The target is a bacterial (2Fe-2S)-binding protein, with this sequence: MPLLDVEGFGTIDADDGTRLVNAVRATGADIGHRCGGQAKCTTCRVTFSEGEPGPMTRAEYDKLAQTNALGDYRLACQIRVDRPMTVTPLMLAEEMGWDNPGPEPAADVEPEAQWHEREALASEE

The binder is a nanobody, which starts out as: QVQLVETGGGLVQPGGSLRLSCTASGFDIKYNYLTWYRQAPGKQRELVAVIDEDGSFTNYTDSVRGRFTISRDNTKNMVYLQMNSLKPEDTAVYYCNVMHRKSWGQGTQVTVSS

Co-folded model of the target and the binder:
């Protein structure tokens, strides 16, 4: 079981392949997921200090490119915990002033749980 | 190139008003949370205001709440900060940015002095 450390919220043992946004929520962090984990909003922003995966889903890549955020943060709703990871959530509902972080994300990555090298995603645009 | 350029700063007396503008180029702001930050001499840059993609959500640091208003015009690719009831403590360089973007523009100087 890969170890997930969430800065400010502690550490959990995550089942291999657990959706990162849900593993972060399991620590008690009120990380944003305002679109319900569809890669439509960017409120599930995290930065990695350890374990950042290279590949991205098409949805993550396109959203980060659209918002000019490639290289600035990742979308936790588009990442599975498959290795030891240390992350910092960037948008917490209390700090943002939201009443709640959003609709509960599904257990599996949506809209499409397929990961590609960033170079391949970049060249198709 | 992605660029955000701040304008509208100046010298104003306490109790006065200023409107800051931020012009974005190289991308459409309609996909982004936008922020104003400020940095006074010798201090760290601090968040002042945030606005979501369509302006339905805004929030402010406590020291400016009720005096400053962030707004956006996605058709002009601009974001604004209306600053009313200005105080000497508001003196700073003001920066606009896409939230969590690591690069900063030059900012615009606001000086509140009698």
């Amino acid at each position: 079981m890969p170890l997930l450390d969430v800065e400010g919220f502690g550490t959990i043992d995550a089942d291999d392949g657990t959706r990162l946004v849900n593993a972060v929520r399991a620590t008690g962090a009120d990380i944003g997921h305002r679109c319900g984990g569809q890669a439509k909003c960017t409120t599930c922003r995290v930065t990695f200090s350890e374990g950042e995966p290279g590949p991205m889903t098409r949805a993550e890549y396109d959203k980060l490119a659209q918002t000019n955020a490639l290289g600035d943060y990742r979308l936790a709703c588009q990442i599975r915990v498959d290795r030891p990871m240390t992350v910092t959530p960037l948008m917490l509902a209390e700090e943002m002033g939201w009443d709640n972080p959003g609709p509960e994300p599904a257990a599996d990555v949506e809209p499409e749980a397929q990961w590609h090298e960033r170079e391949a995603l970049a060249s198709e645009e | 190139q992605v660029q955000l350029v701040e304008t509208g700063g100046g010298l104003v007396q306490p109790g006065g008003s200023l409107r800051l503008s931020c012009t974005a180029s190289g991308f459409d702001i309609k996909y982004n949370y936008l922020t104003w930050y400020r940095q006074a001499p010798g201090k760290q840059r601090e968040l002042v205001a945030v606005i979501d993609e369509d302006g339905s959500f805004t929030n402010y640091t406590d020291s400016v709440r009720g005096r400053f208003t962030i707004s956006r015009d996605n058709t002009k690719n601009m974001v604004y900060l209306q600053m009313n009831s200005l105080k000497p403590e508001d003196t700073a360089v003001y920066y606009c940015n896409v939230m969590h973007r690591k690069s900063w523009g030059q900012g615009t100087q606001v000086t509140v002095s009698s």

Residues are numbered sequentially along each chain, not by an antibody scheme. The site combines the target's helical residues Q66, T67, E95 and M96 with loop residues including T43, R45, Y73, L90, M91, G97 and W98. Every structure and outcome here is computed, and none is measured in an experiment.

At the start, the binder's CDR1 lays Y31 against the target's Q66, N32 against T67, and Y33 against T43, M91, M96 and W98. From CDR2, F57 and N59 meet the target's stretch from M96 to W98, while M99 and H100 of CDR3 hydrogen-bond to its R45.

What happens if we make the swap M99→F in CDR3? Computed binding goes down. The binder's methionine rests against the target's M91 and M96 while its backbone bonds to R45. With phenylalanine, the model cannot place the binder reliably, so there are no new contacts to read. A rigid ring may fit poorly where a flexible chain can bend.

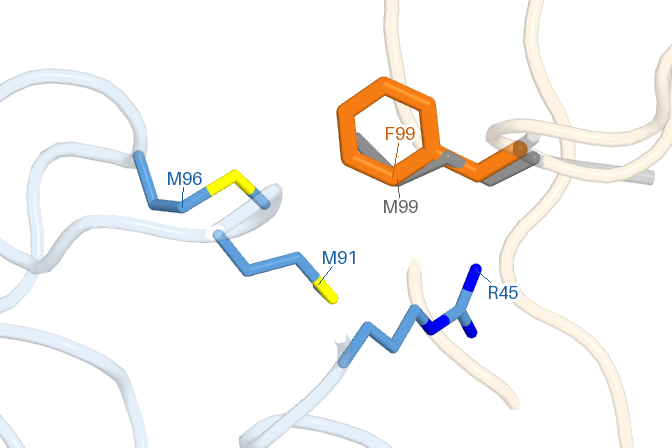
M99→F is shown by the target's R45, M91 and M96, with the old side chain gray, the new one orange and target residues blue. In every panel, a dashed line is a polar contact in that particular model; the description keeps to bonds found in a majority of the models.

How does Y33→W in CDR1 fare? It is predicted to strengthen binding. Tryptophan keeps the tyrosine's contacts with the target's T43, M91, M96 and W98 and also reaches R34. The binder's D52 and E53 gain salt bridges to that arginine, though F57 leaves G97. The broader ring plausibly covers more of this largely nonpolar patch. This mutant becomes the best design so far.

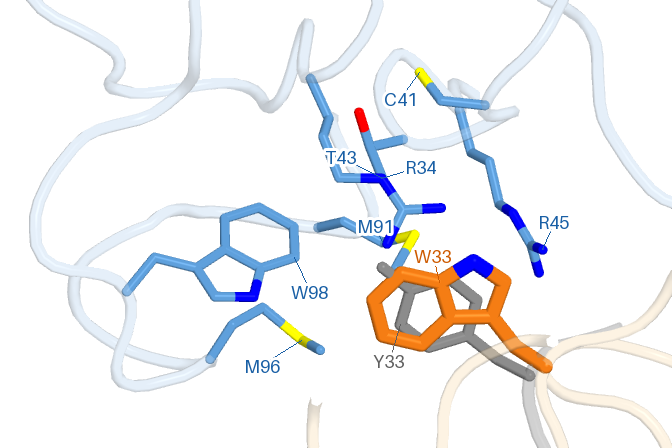
Y33→W is shown with the target's R34, T43, M91, M96 and W98.

What does F57→H do in CDR2? Computed binding stays about level. Phenylalanine lies against the target's M96 and W98; histidine stays against W98 and hydrogen-bonds to it and to the M96 backbone. The binder's N59 gains a bond to the E95 backbone, while K102 loses its bond to G71. Gains and losses may cancel, and F57 stays.

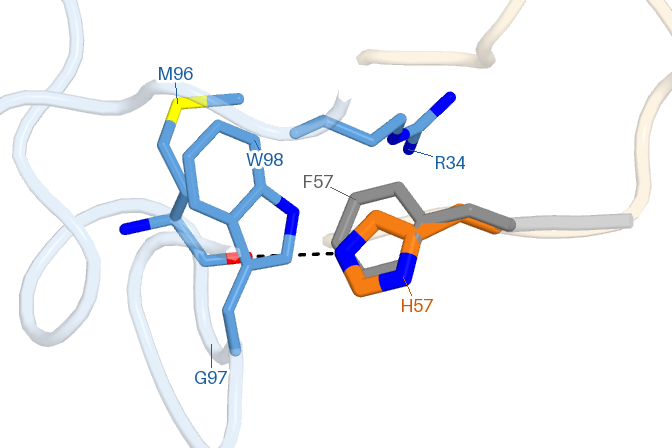
F57→H is shown with the target's M96, G97 and W98.

And V50→N, also in CDR2? The mutant is far less likely to bind, by the model. Valine makes no steady target contact here, and asparagine only grazes the target's M96. Elsewhere, the binder's N32 loses a hydrogen bond to the T67 backbone, and F57 shifts from M96 to G97. Perhaps valine supports the neighbouring side chains in a way that a polar amide cannot.

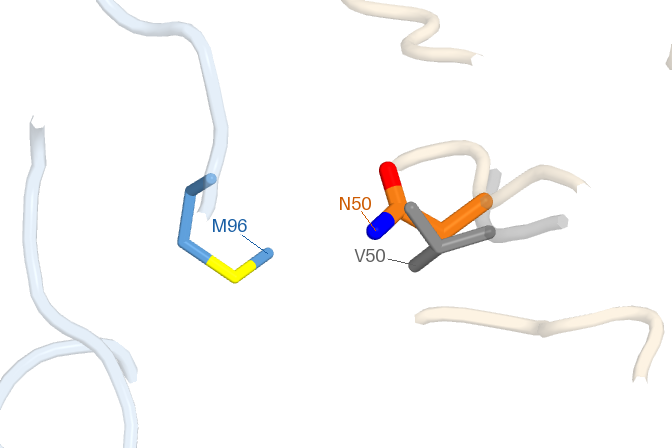
V50→N is shown beside the target's M96.

What should we expect from E53→P in the same loop? Computed binding goes up. Glutamate's salt bridge to the target's R34 disappears, as does that of the binder's D52, and proline makes no steady contact. The binder's W33 gains a hydrogen bond to the C41 backbone, F57 moves from M96 to G97, and N32 loses its bond to T67. These contacts do not readily explain the gain, but proline restricts the backbone and may steady the loop. The best design so far now carries W33 and P53.

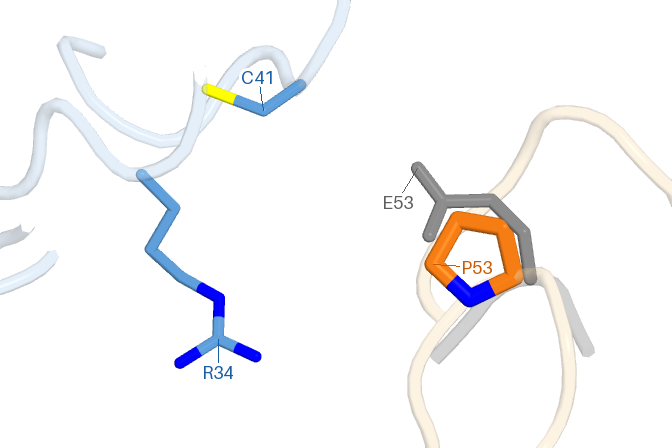
E53→P is shown with the target's R34 and C41.

Suppose we pair Y31→F in CDR1 with R101→Q in CDR3? Together they are expected to hurt binding. Phenylalanine sits against the target's Q66 just as tyrosine does, and glutamine gives up the arginine's faint contact with D72. The missing hydroxyl or the missing charge near that aspartate could be responsible, but we cannot separate them.

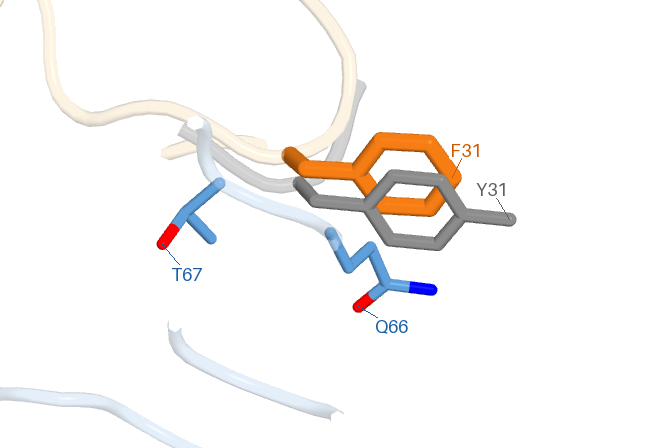
Y31→F is shown with the target's Q66 and T67.

What does M99→F do now that W33 and P53 are in place? It is predicted to weaken binding greatly. Methionine still lies against the target's M91 and M96, with its backbone bonded to R45, and phenylalanine again leaves no trustworthy pose. The same direction in both backgrounds suggests that this spot has little room for a ring.

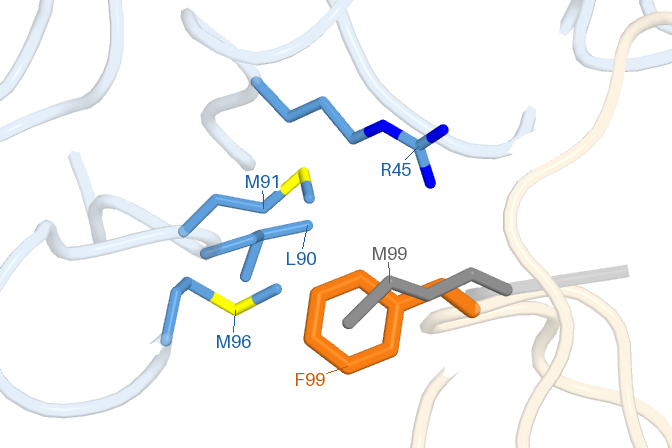
M99→F is shown with the target's R45, L90, M91 and M96.

How about Y31→R in CDR1 together with N59→Y in CDR2? Computed binding falls steeply. Beforehand, the binder's Y31 leans on the target's Q66 and N59 hydrogen-bonds to the M96 backbone; afterwards, no dependable arrangement emerges. One swap replaces a ring with a charged chain and the other a small amide with a bulky ring, and either could be the cause.

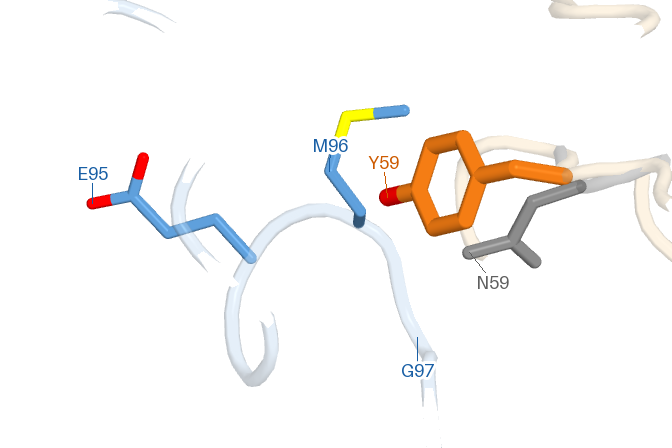
N59→Y is shown near the target's E95, M96 and G97, with the mutant laid onto the earlier design's pose.

What about N59→L on its own? This is expected to hurt binding badly. Leucine is close to asparagine in size and nestles against the target's M96, but its side chain cannot hydrogen-bond to that residue's backbone. The binder's N32 regains its bond to T67 and F57 slides from G97 to M96, without making up the loss. The target's backbone here seems to need a polar partner.

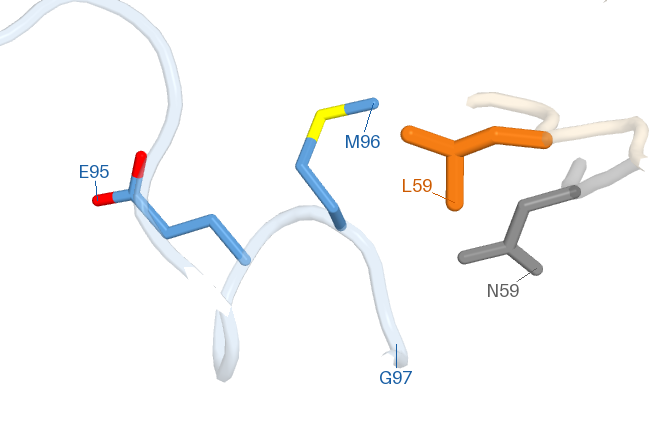
N59→L is shown with the target's E95, M96 and G97.

Where does N59→V lead when combined with K102→P in CDR3? By the model, binding becomes much less likely. The binder's N59 bonds to the target's M96 backbone and K102 only brushes G71 and D72, whereas the mutant has no settled position. Losing the amide fits what we see with leucine, though proline could also distort CDR3.

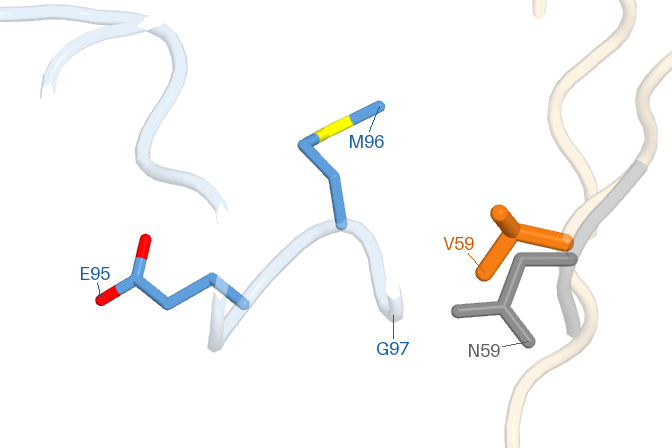
N59→V is shown with the target's E95, M96 and G97.

What comes of adding a hydroxyl with F57→Y? Computed binding drops sharply. Phenylalanine rests on the target's G97 and W98. Tyrosine keeps W98, trades G97 for M96 and hydrogen-bonds to the M96 backbone, while the binder's H100 gains packing against R45. The contacts do not account for so large a loss, a reminder that an extra hydrogen bond need not mean a better design.

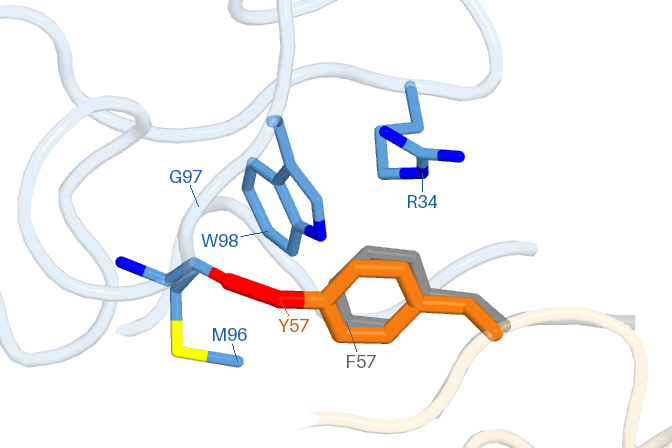
F57→Y is shown with the target's M96, G97 and W98.

Does it matter if we lengthen an acid in CDR2 with D52→E? Predicted binding is essentially unchanged. Aspartate and glutamate both just skim the target's R34, so the added reach brings no salt bridge. We keep D52.

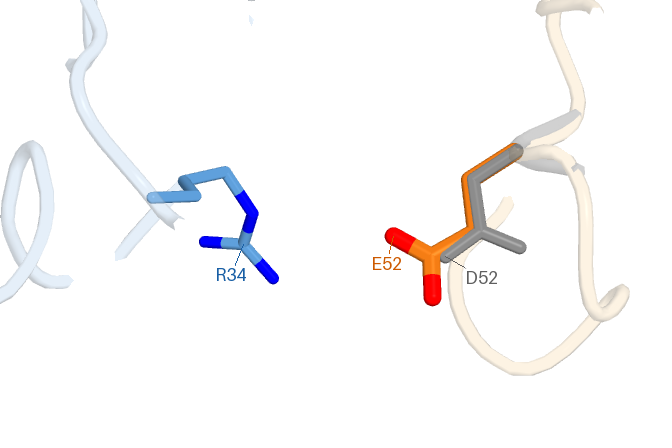
D52→E is shown beside the target's R34.

What follows from W33→E in CDR1 along with H100→V in CDR3? The pair is predicted to weaken binding severely. The binder's tryptophan covers the target's T43, M91, M96 and W98 and bonds to the C41 backbone, while its histidine bonds to R45 and lies against Y73, L90 and M91. The mutant yields no reliable complex. A charge probably suits the first patch poorly, and valine's side chain cannot hydrogen-bond, but the share of each is unknown.

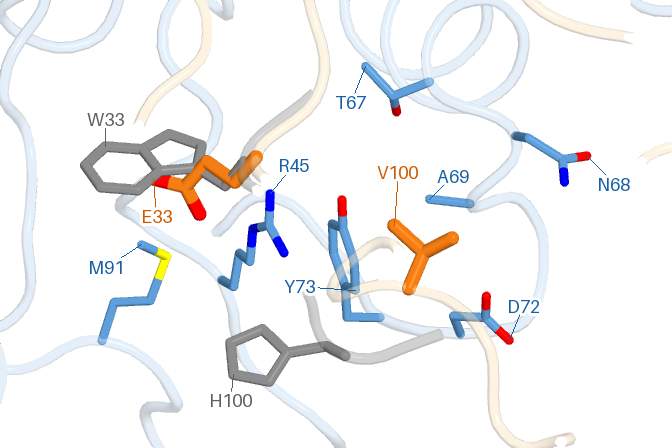
W33→E and H100→V are shown with target residues including R45, Y73 and M91, the mutant laid onto the earlier design's pose.

And if the swaps are both polar, N32→S in CDR1 and H100→Q in CDR3? Computed binding goes far down. The binder's N32 touches the target's T67, and H100 sits among R45, Y73, L90 and M91; with the swaps, the pose becomes uncertain. Serine is shorter than asparagine, and glutamine can hydrogen-bond but lacks histidine's ring. Either difference might matter.

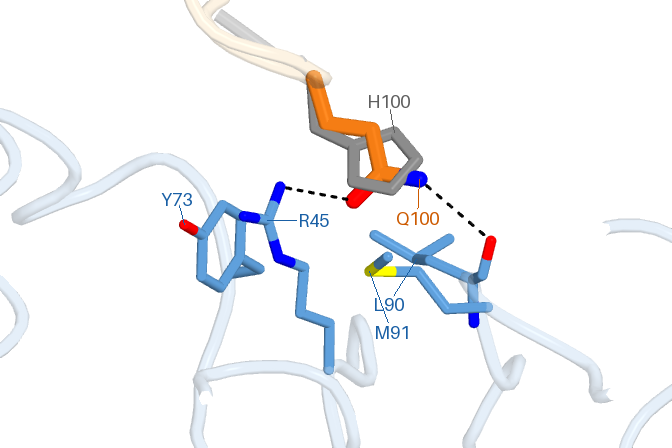
H100→Q is shown with the target's R45, Y73, L90 and M91.

What happens when we shrink the side chain with F57→V? The swap is expected to hurt binding. Where phenylalanine lies against the target's G97 and W98, valine hardly reaches W98 or R34. The binder's W33 loses its bond to C41, although N32 bonds to T67 and N59 adds contacts with E95 and M96. Valine is probably too short to replace a ring against W98.

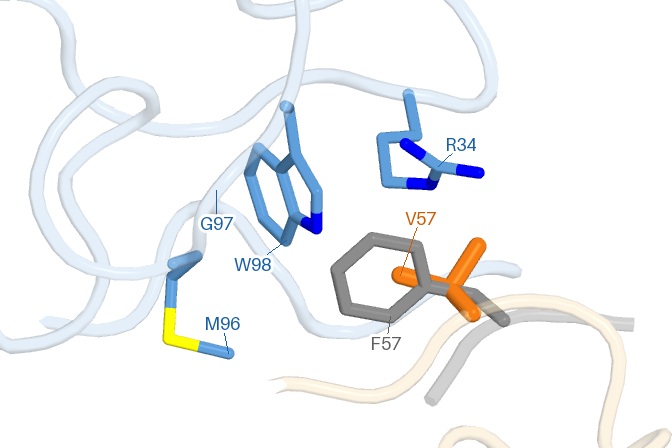
F57→V is shown with the target's R34, G97 and W98.

How does the design respond to W33→Y together with F57→H? This mutant is more likely to bind, by the model. Tyrosine keeps the target's T43, M91 and M96 but gives up W98 and the bond to C41. Histidine retains phenylalanine's packing on G97 and W98 and adds a hydrogen bond to the G97 backbone. The binder's N32 bonds to the T67 backbone, and N59 gains a bond to the E95 backbone and packing on M96, while M99 leaves M91.

Earlier, tryptophan outranked tyrosine and histidine made little difference, so the effects seem to depend on the surrounding residues. Neither swap is tested alone alongside P53, so the credit goes to the pair. The best design so far now has Y33, P53 and H57.

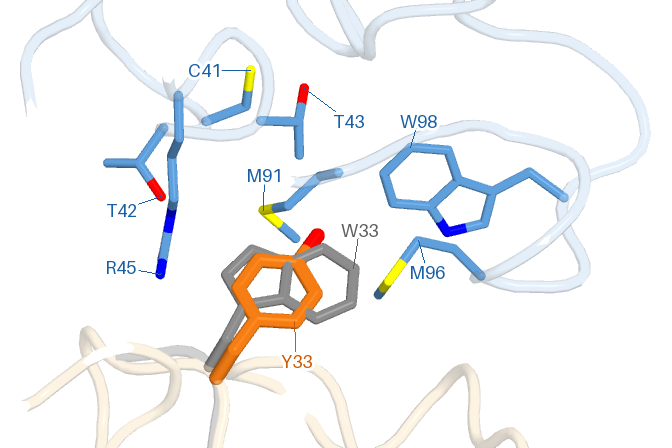
W33→Y is shown with the target's C41, T43, M91, M96 and W98.

What does N32→I do in CDR1? Computed binding goes down by a wide margin. Asparagine hydrogen-bonds to the target's T67 backbone, whereas isoleucine makes only a glancing contact. The binder's H57 also loses its hold on G97, and N59 its bond to M96, although V2 now meets N68 and M99 meets M91. The amide may help seat the whole binder, so we keep it.

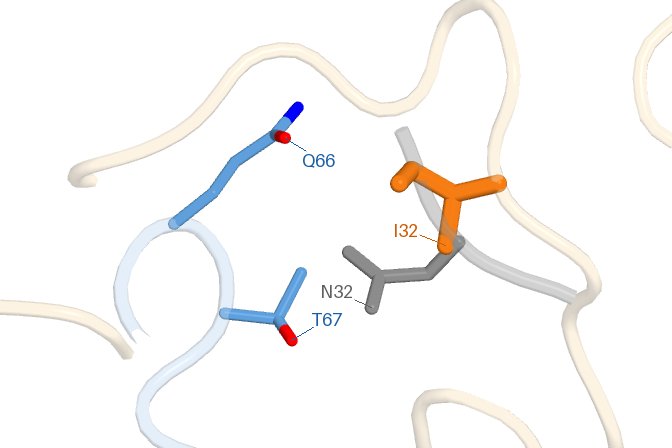
N32→I is shown with the target's Q66 and T67.

The best design overall differs from the start only by E53→P and F57→H. It is predicted to bind far better, and its modelled interface is a confident one. Its sequence is: QVQLVETGGGLVQPGGSLRLSCTASGFDIKYNYLTWYRQAPGKQRELVAVIDPDGSHTNYTDSVRGRFTISRDNTKNMVYLQMNSLKPEDTAVYYCNVMHRKSWGQGTQVTVSS

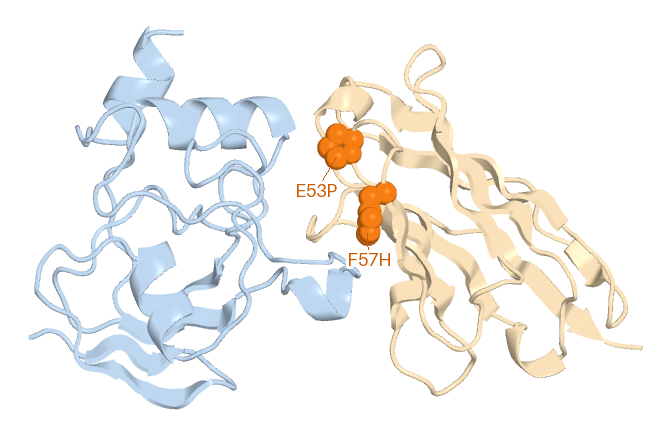
The whole final complex has the target in pale blue, the binder in pale orange and the side chains that differ from the start as orange spheres.

So what does this target want from a binder? The predictions favor nonpolar cover for its M91 and M96: an aromatic ring at binder position 33, a flexible methionine at 99 and valine at 50. They favor small polar partners for its backbone, with N32 facing T67 and N59 facing E95 and M96. At 57 they favor a compact ring against G97 and W98, histidine when it accompanies Y33 and P53. The binder's H100, meeting R45, Y73, L90 and M91, and Y31, meeting Q66, look worth keeping, although both are changed only in pairs.

The predictions also prefer proline at 53 to a glutamate that forms a salt bridge with the target's R34. They argue against phenylalanine at 99, asparagine at 50, tyrosine or valine at 57, and nonpolar replacements for the asparagines at 32 and 59.